# Side-chain changes in a nanobody designed against a cysteine hydrolase family protein

The target was a cysteine hydrolase family protein from Enterocloster clostridioformis.

Target sequence: MNTALVIIDIQNDYFPQGKCELFQSEQALKVTKRLLEHFRERKLPIFYVQHISSEGAAFFLPNTKGVQLHKEIEPLSSEYIIVKHTPNSFHETTLQEKLTSLSIKNLVMCGMMTHMCVDTTGRSRKSSLRRQVV

Starting nanobody, numbered sequentially along the chain: QVQLVESGGGLVQAGGSLRLSCAASGFTFSNAIIHWYRQAPGKEREWVAAILGADDTTHYADSVKGRFTISRDNAKNTVYLQMNSLKPEDTAVYYCNVIVRVSPTTQDEYWGQGTQVTVSA

All structures and binding outcomes described here were computed, and none was tested by experiment.

1. Following A50P, predicted binding to the target was greatly reduced. A50, in CDR2 of the nanobody, had made no steady contact with the target, yet with proline there the binder could not be placed reliably. Proline lacks an amide hydrogen and restricts the backbone, so it may have distorted the structure supporting nearby contact residues. The starting design remained the parent.

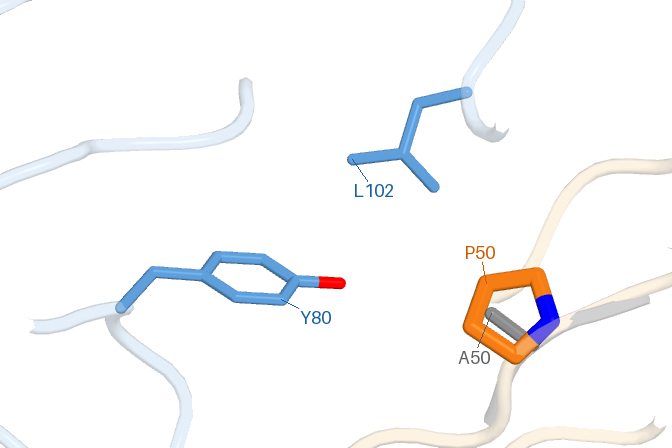
A50P overlaid on the parent's pose near target Y80 and L102, with the old side chain in gray, the new one in orange and target residues in blue. Here and below, any dashes link polar atoms that lie close in one sampled model; the text goes by what most predictions agree on, which may be fewer bonds.

2. Taken alone, the T105N candidate was predicted to bind more tightly than the parent. In CDR3, T105 had only grazed target Q50, L69 and I81, whereas N105 rested against target Q68 and L69 and formed a hydrogen bond with the L69 backbone. The asparagine amide reaches further than the threonine hydroxyl, which may have suited this target loop. The gain came despite binder N31 losing contact with target S77 and binder Q107 losing its hydrogen bond to the target E79 backbone. This candidate became the parent.

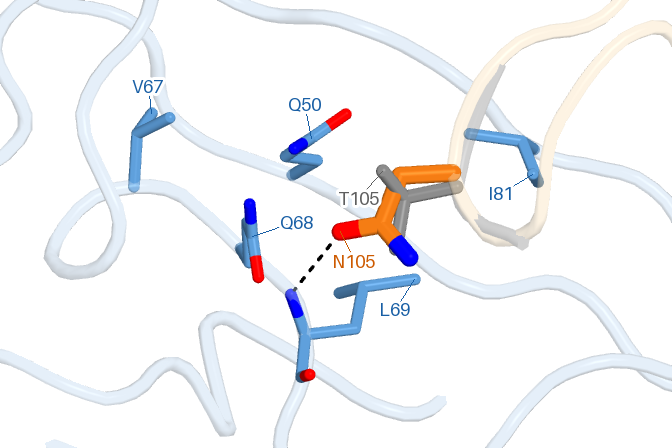
T105N beside target Q50, V67, Q68, L69 and I81.

3. With I33Y, predicted binding came out much weaker than for the parent. I33, in CDR1, had lain against target S78 and Y80, and the tyrosine candidate yielded no dependable model of the complex. A plausible reading is that this site fitted a compact, branched hydrocarbon and could not accommodate a long aromatic ring. The change was discarded.

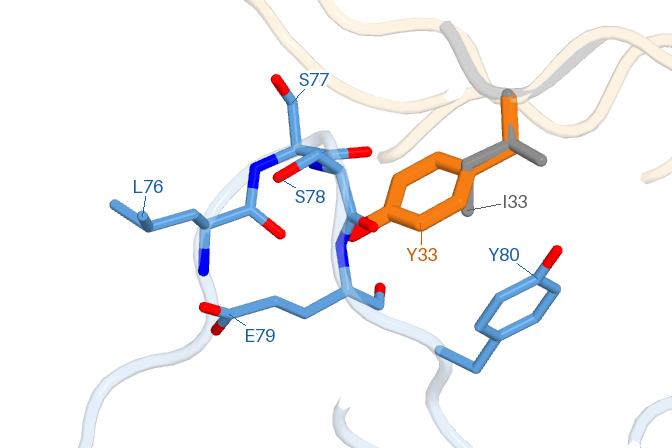
I33Y overlaid on the parent's pose beside target residues L76 to Y80.

4. I99E appeared, in the prediction, to impair binding severely. The CDR3 residue I99 had packed against target Y80. Glutamate kept that contact and added a salt bridge to target K98, while binder R101 gained contact with target P75. These additions did not explain the decline. Removing water from a carboxylate is costly, however, and the salt bridge may not have repaid the cost of placing a charge where a hydrophobic side chain had met the aromatic ring. I99 was retained.

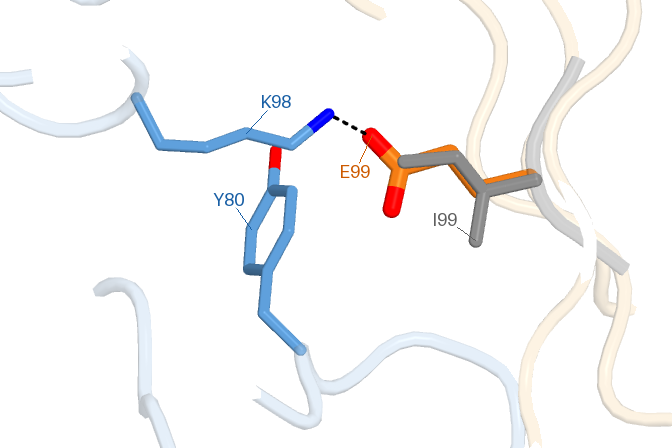
I99E with target Y80 and K98.

5. As far as predicted binding went, T57I was beneficial. T57, in CDR2, had scarcely reached target K43, but isoleucine settled against it, probably because the hydrocarbon stem of lysine offers a useful nonpolar surface. Binder Y37 and L52 gained contacts with target S101 and S78, respectively, and the backbone of binder A54 formed a hydrogen bond with target S77. In exchange, binder D55 lost its salt bridge to target K43, and binder P104 lost contact with target E74. The benefit may therefore have reflected a wider reseating of the nanobody. T57I was carried forward alongside T105N.

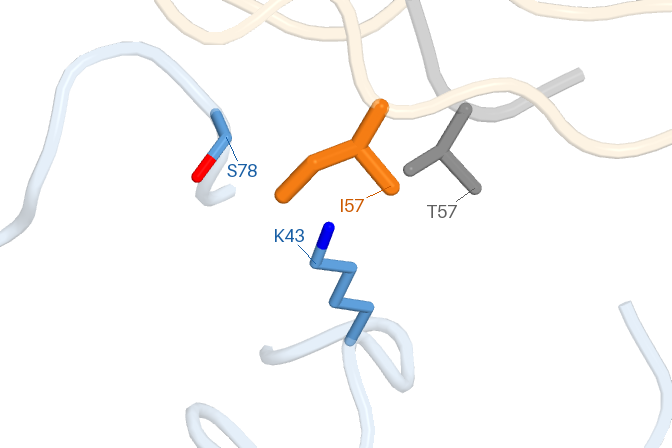
T57I near target K43 and S78.

6. The computed outcome of N105T, a reversion in CDR3, was a complex of about the same stability. N105 had packed against target L69 and bonded to its backbone, while the restored threonine leaned on target Q50 instead. Binder R101 also lost its hydrogen bond to the target P75 backbone. The earlier advantage of asparagine was thus not evident once I57 was present, suggesting that its value depended on the rest of the interface. The parent kept N105.

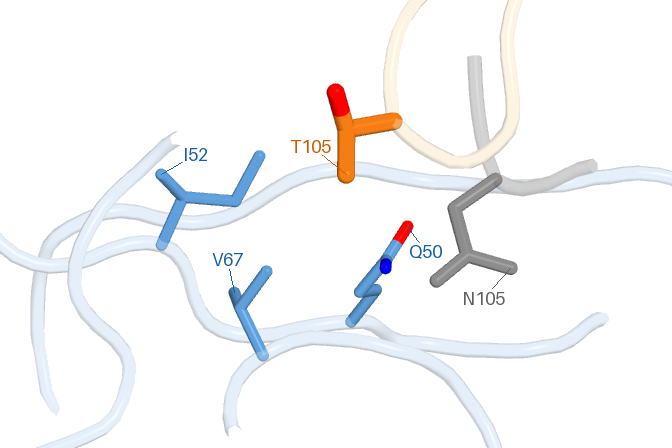
N105T, with the parent overlaid on the new pose, near target Q50, I52 and V67.

7. Following L52Q, modelled binding fell sharply. The CDR2 leucine had packed against target S78. Glutamine replaced this packing with a hydrogen bond to the S78 backbone, and binder R101 lost contact with target I81. The new bond was apparently a poor exchange for a snug nonpolar fit, perhaps because the amide could bond equally well to water. The change was not kept.

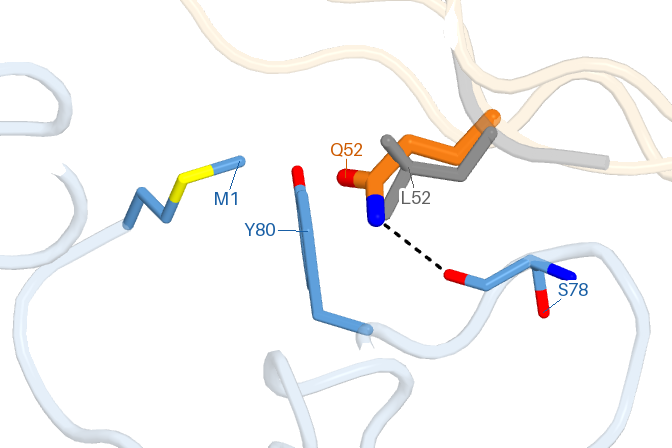
L52Q among target M1, S78 and Y80.

8. The T58I+T106R candidate was expected to bind more tightly than the parent. Position 58, in CDR2, had no persistent target contact as either threonine or isoleucine, and position 106, in CDR3, only brushed target I81 as either threonine or arginine. The contacts offered no explanation for the gain. An effect on loop conformation or overall charge was possible, but neither change was tested separately, so neither could be given the credit. Both entered the new parent.

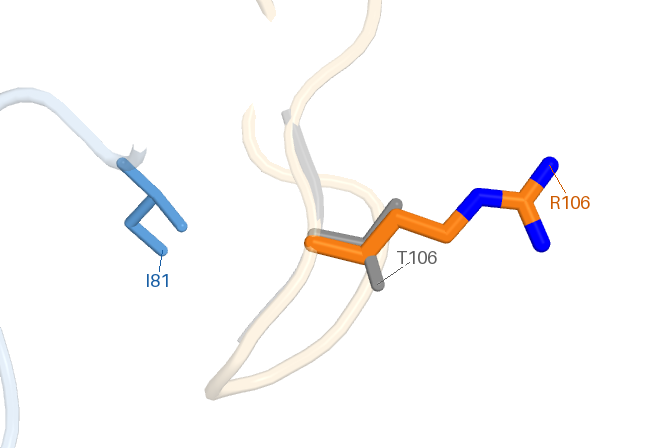
T106R, one of the two changes, beside target I81.

9. With I34V+D108T, predicted binding came out about equal to that of the parent. Neither position 34 in CDR1 nor position 108 in CDR3 engaged the target steadily, before or after the changes. Binder I33 lost its contact with target E79, at no evident cost. The parent stayed in place.

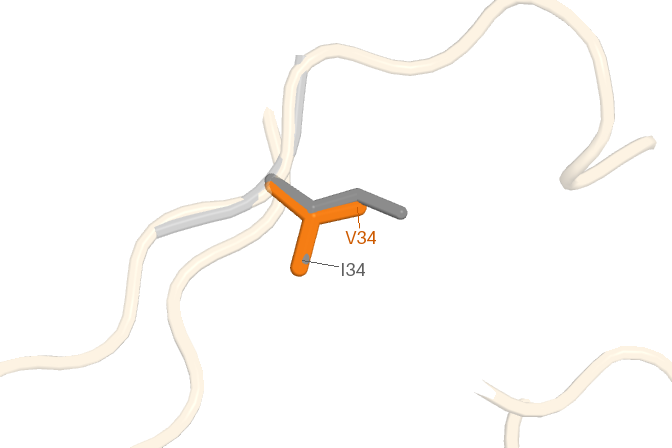
I34V, one of the two changes, with no target residue close enough to be drawn.

10. I33P appeared to impair modelled binding greatly. In this parent, the CDR1 isoleucine spanned target S78, E79 and Y80, whereas proline reached only S78. The hydrogen bond from the binder A54 backbone to target S77 also disappeared. Proline probably covered too little surface and may have strained the backbone. Together with the tyrosine result, this suggested that position 33 required a particular shape as well as nonpolar character. I33 was retained.

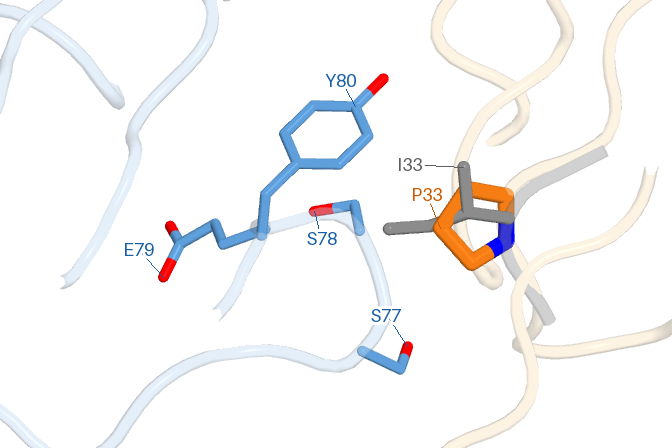
I33P facing target S77, S78, E79 and Y80.

11. As far as predicted binding was concerned, T28S+I34V was neutral. Both CDR1 changes removed a single carbon while preserving the character of the side chain, and neither the old nor the new residues held a steady contact with the target. Such conservative trimming seemed to be tolerated outside the contact surface. Neither change was adopted.

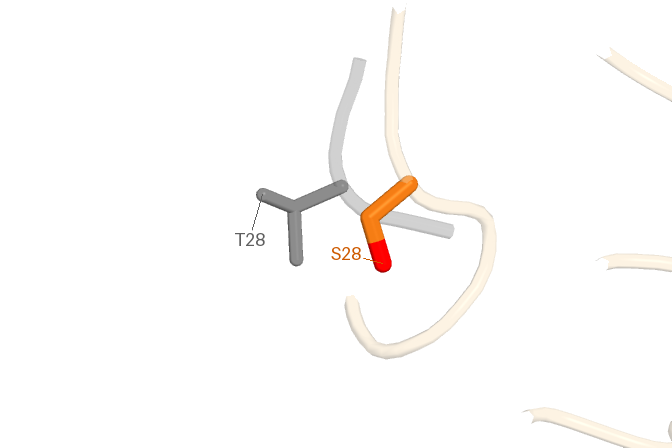
T28S, one of the two changes, with no target residue within drawing range.

12. The computed outcome of I34V alone was an essentially unchanged complex. Neither isoleucine nor valine made lasting contact with the target, although this CDR1 position lay between the interface residues I33 and H35. Adjacent side chains in an extended chain often point in opposite directions, which could explain the tolerance. The parent kept I34.

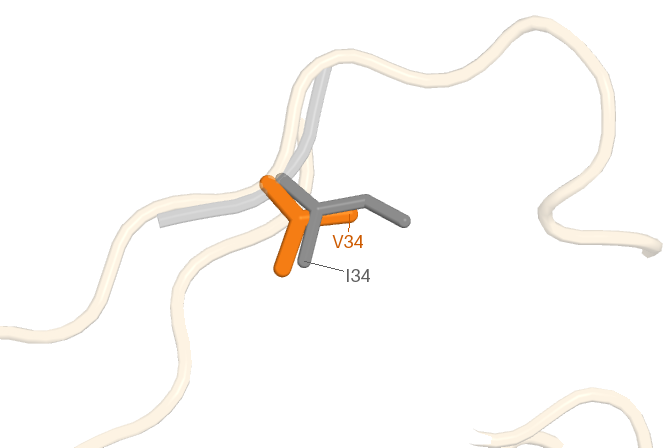
I34V by itself, with no target residue near enough to be shown.

13. Following D108T alone, predicted binding was effectively unaltered. The change removed a negative charge from CDR3, but neither side chain had a steady partner on the target. That charge therefore seemed to contribute little to recognition, and the parent was left as it was.

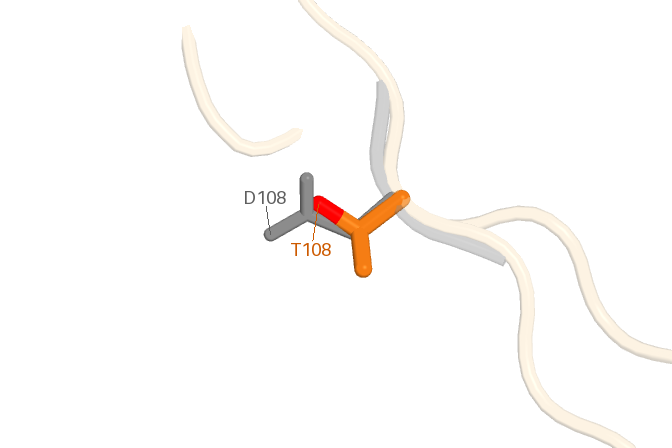
D108T, with no target residue close enough to appear.

14. The T28S+D108T candidate was predicted to bind about as tightly as the parent. Both binder positions again lacked stable target contacts, before and after. The result agreed with the other candidates carrying these changes and gave no sign that they worked better together. Neither was carried forward.

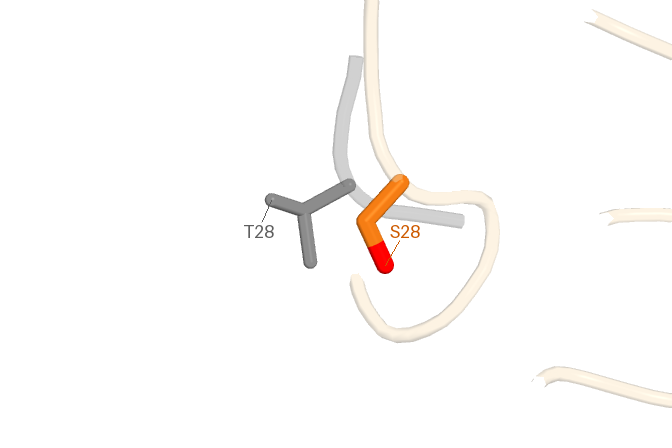
T28S, from the T28S+D108T candidate, with no target residue near enough to be drawn.

15. With I33R+L52I, predicted binding came out far weaker than for the parent. I33 in CDR1 had covered target S78, E79 and Y80, and L52 in CDR2 had also rested on S78. After the changes, no reliable binding arrangement emerged. Arginine brought length and charge to a position already sensitive to replacement, while isoleucine moved the branch at position 52 closer to the backbone. Either could have disrupted the fit, and their effects could not be separated. The parent was retained.

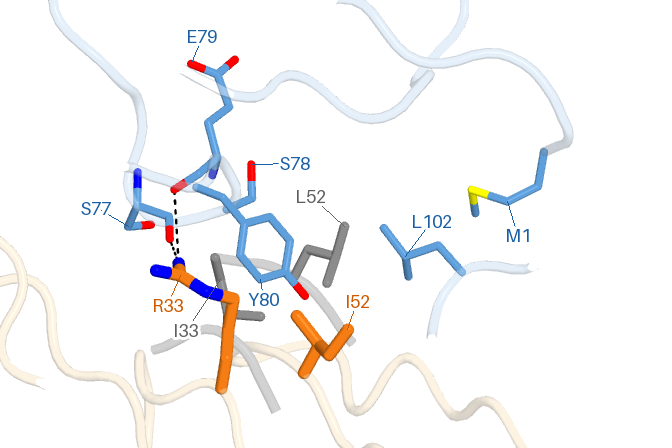
I33R+L52I overlaid on the parent's pose near target M1, S77 to Y80 and L102.

The best design overall was candidate 8, which carried T57I+T58I+T105N+T106R. It was predicted to bind far better than the starting nanobody, and its interface was modelled with confidence.

Final sequence: QVQLVESGGGLVQAGGSLRLSCAASGFTFSNAIIHWYRQAPGKEREWVAAILGADDIIHYADSVKGRFTISRDNAKNTVYLQMNSLKPEDTAVYYCNVIVRVSPNRQDEYWGQGTQVTVSA

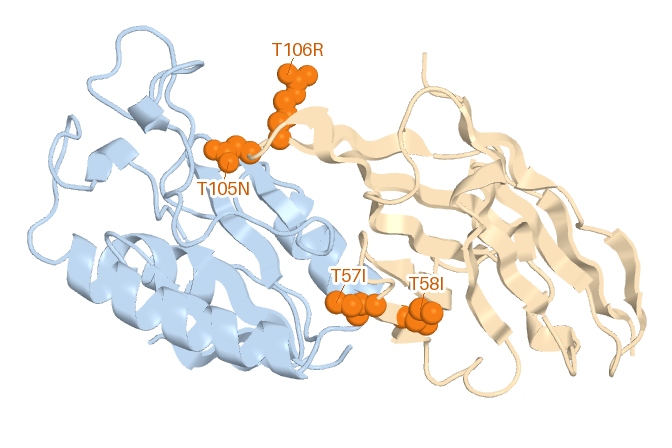
The final complex, with the target in pale blue, the binder in pale orange and the side chains that differ from the start as orange spheres.

The predictions favored a binder centered on the target segment from S77 to I81. Nonpolar side chains of the right shape mattered most: binder I33 across target S78 to Y80, L52 on S78 and I99 on Y80. Polar binder residues completed this center in the final model. H35 packed against target Y80 and formed a hydrogen bond with it, R101 bonded to the target backbone at P75, L76 and E79, and Q107 did so at E79 and I81, although none of these three was varied.

At the margins, the predictions favored isoleucine at binder position 57 against target K43 and, depending on context, asparagine at 105 against the target L69 backbone. They also favored I58 and R106 as a pair, for reasons that remained unclear. The final model engaged a target helix as well, through salt bridges from binder R45 to target E97 and binder E109 to target K98, with binder Y37 on target S101 and binder W47 on target L102. The changes tried at binder positions 28, 34 and 108 made little difference. The predictions argued against proline at binder position 50, against bulky or backbone-constraining replacements at 33, and against trading nonpolar side chains at 52 or 99 for polar or charged ones, even when the trade supplied a new hydrogen bond or salt bridge.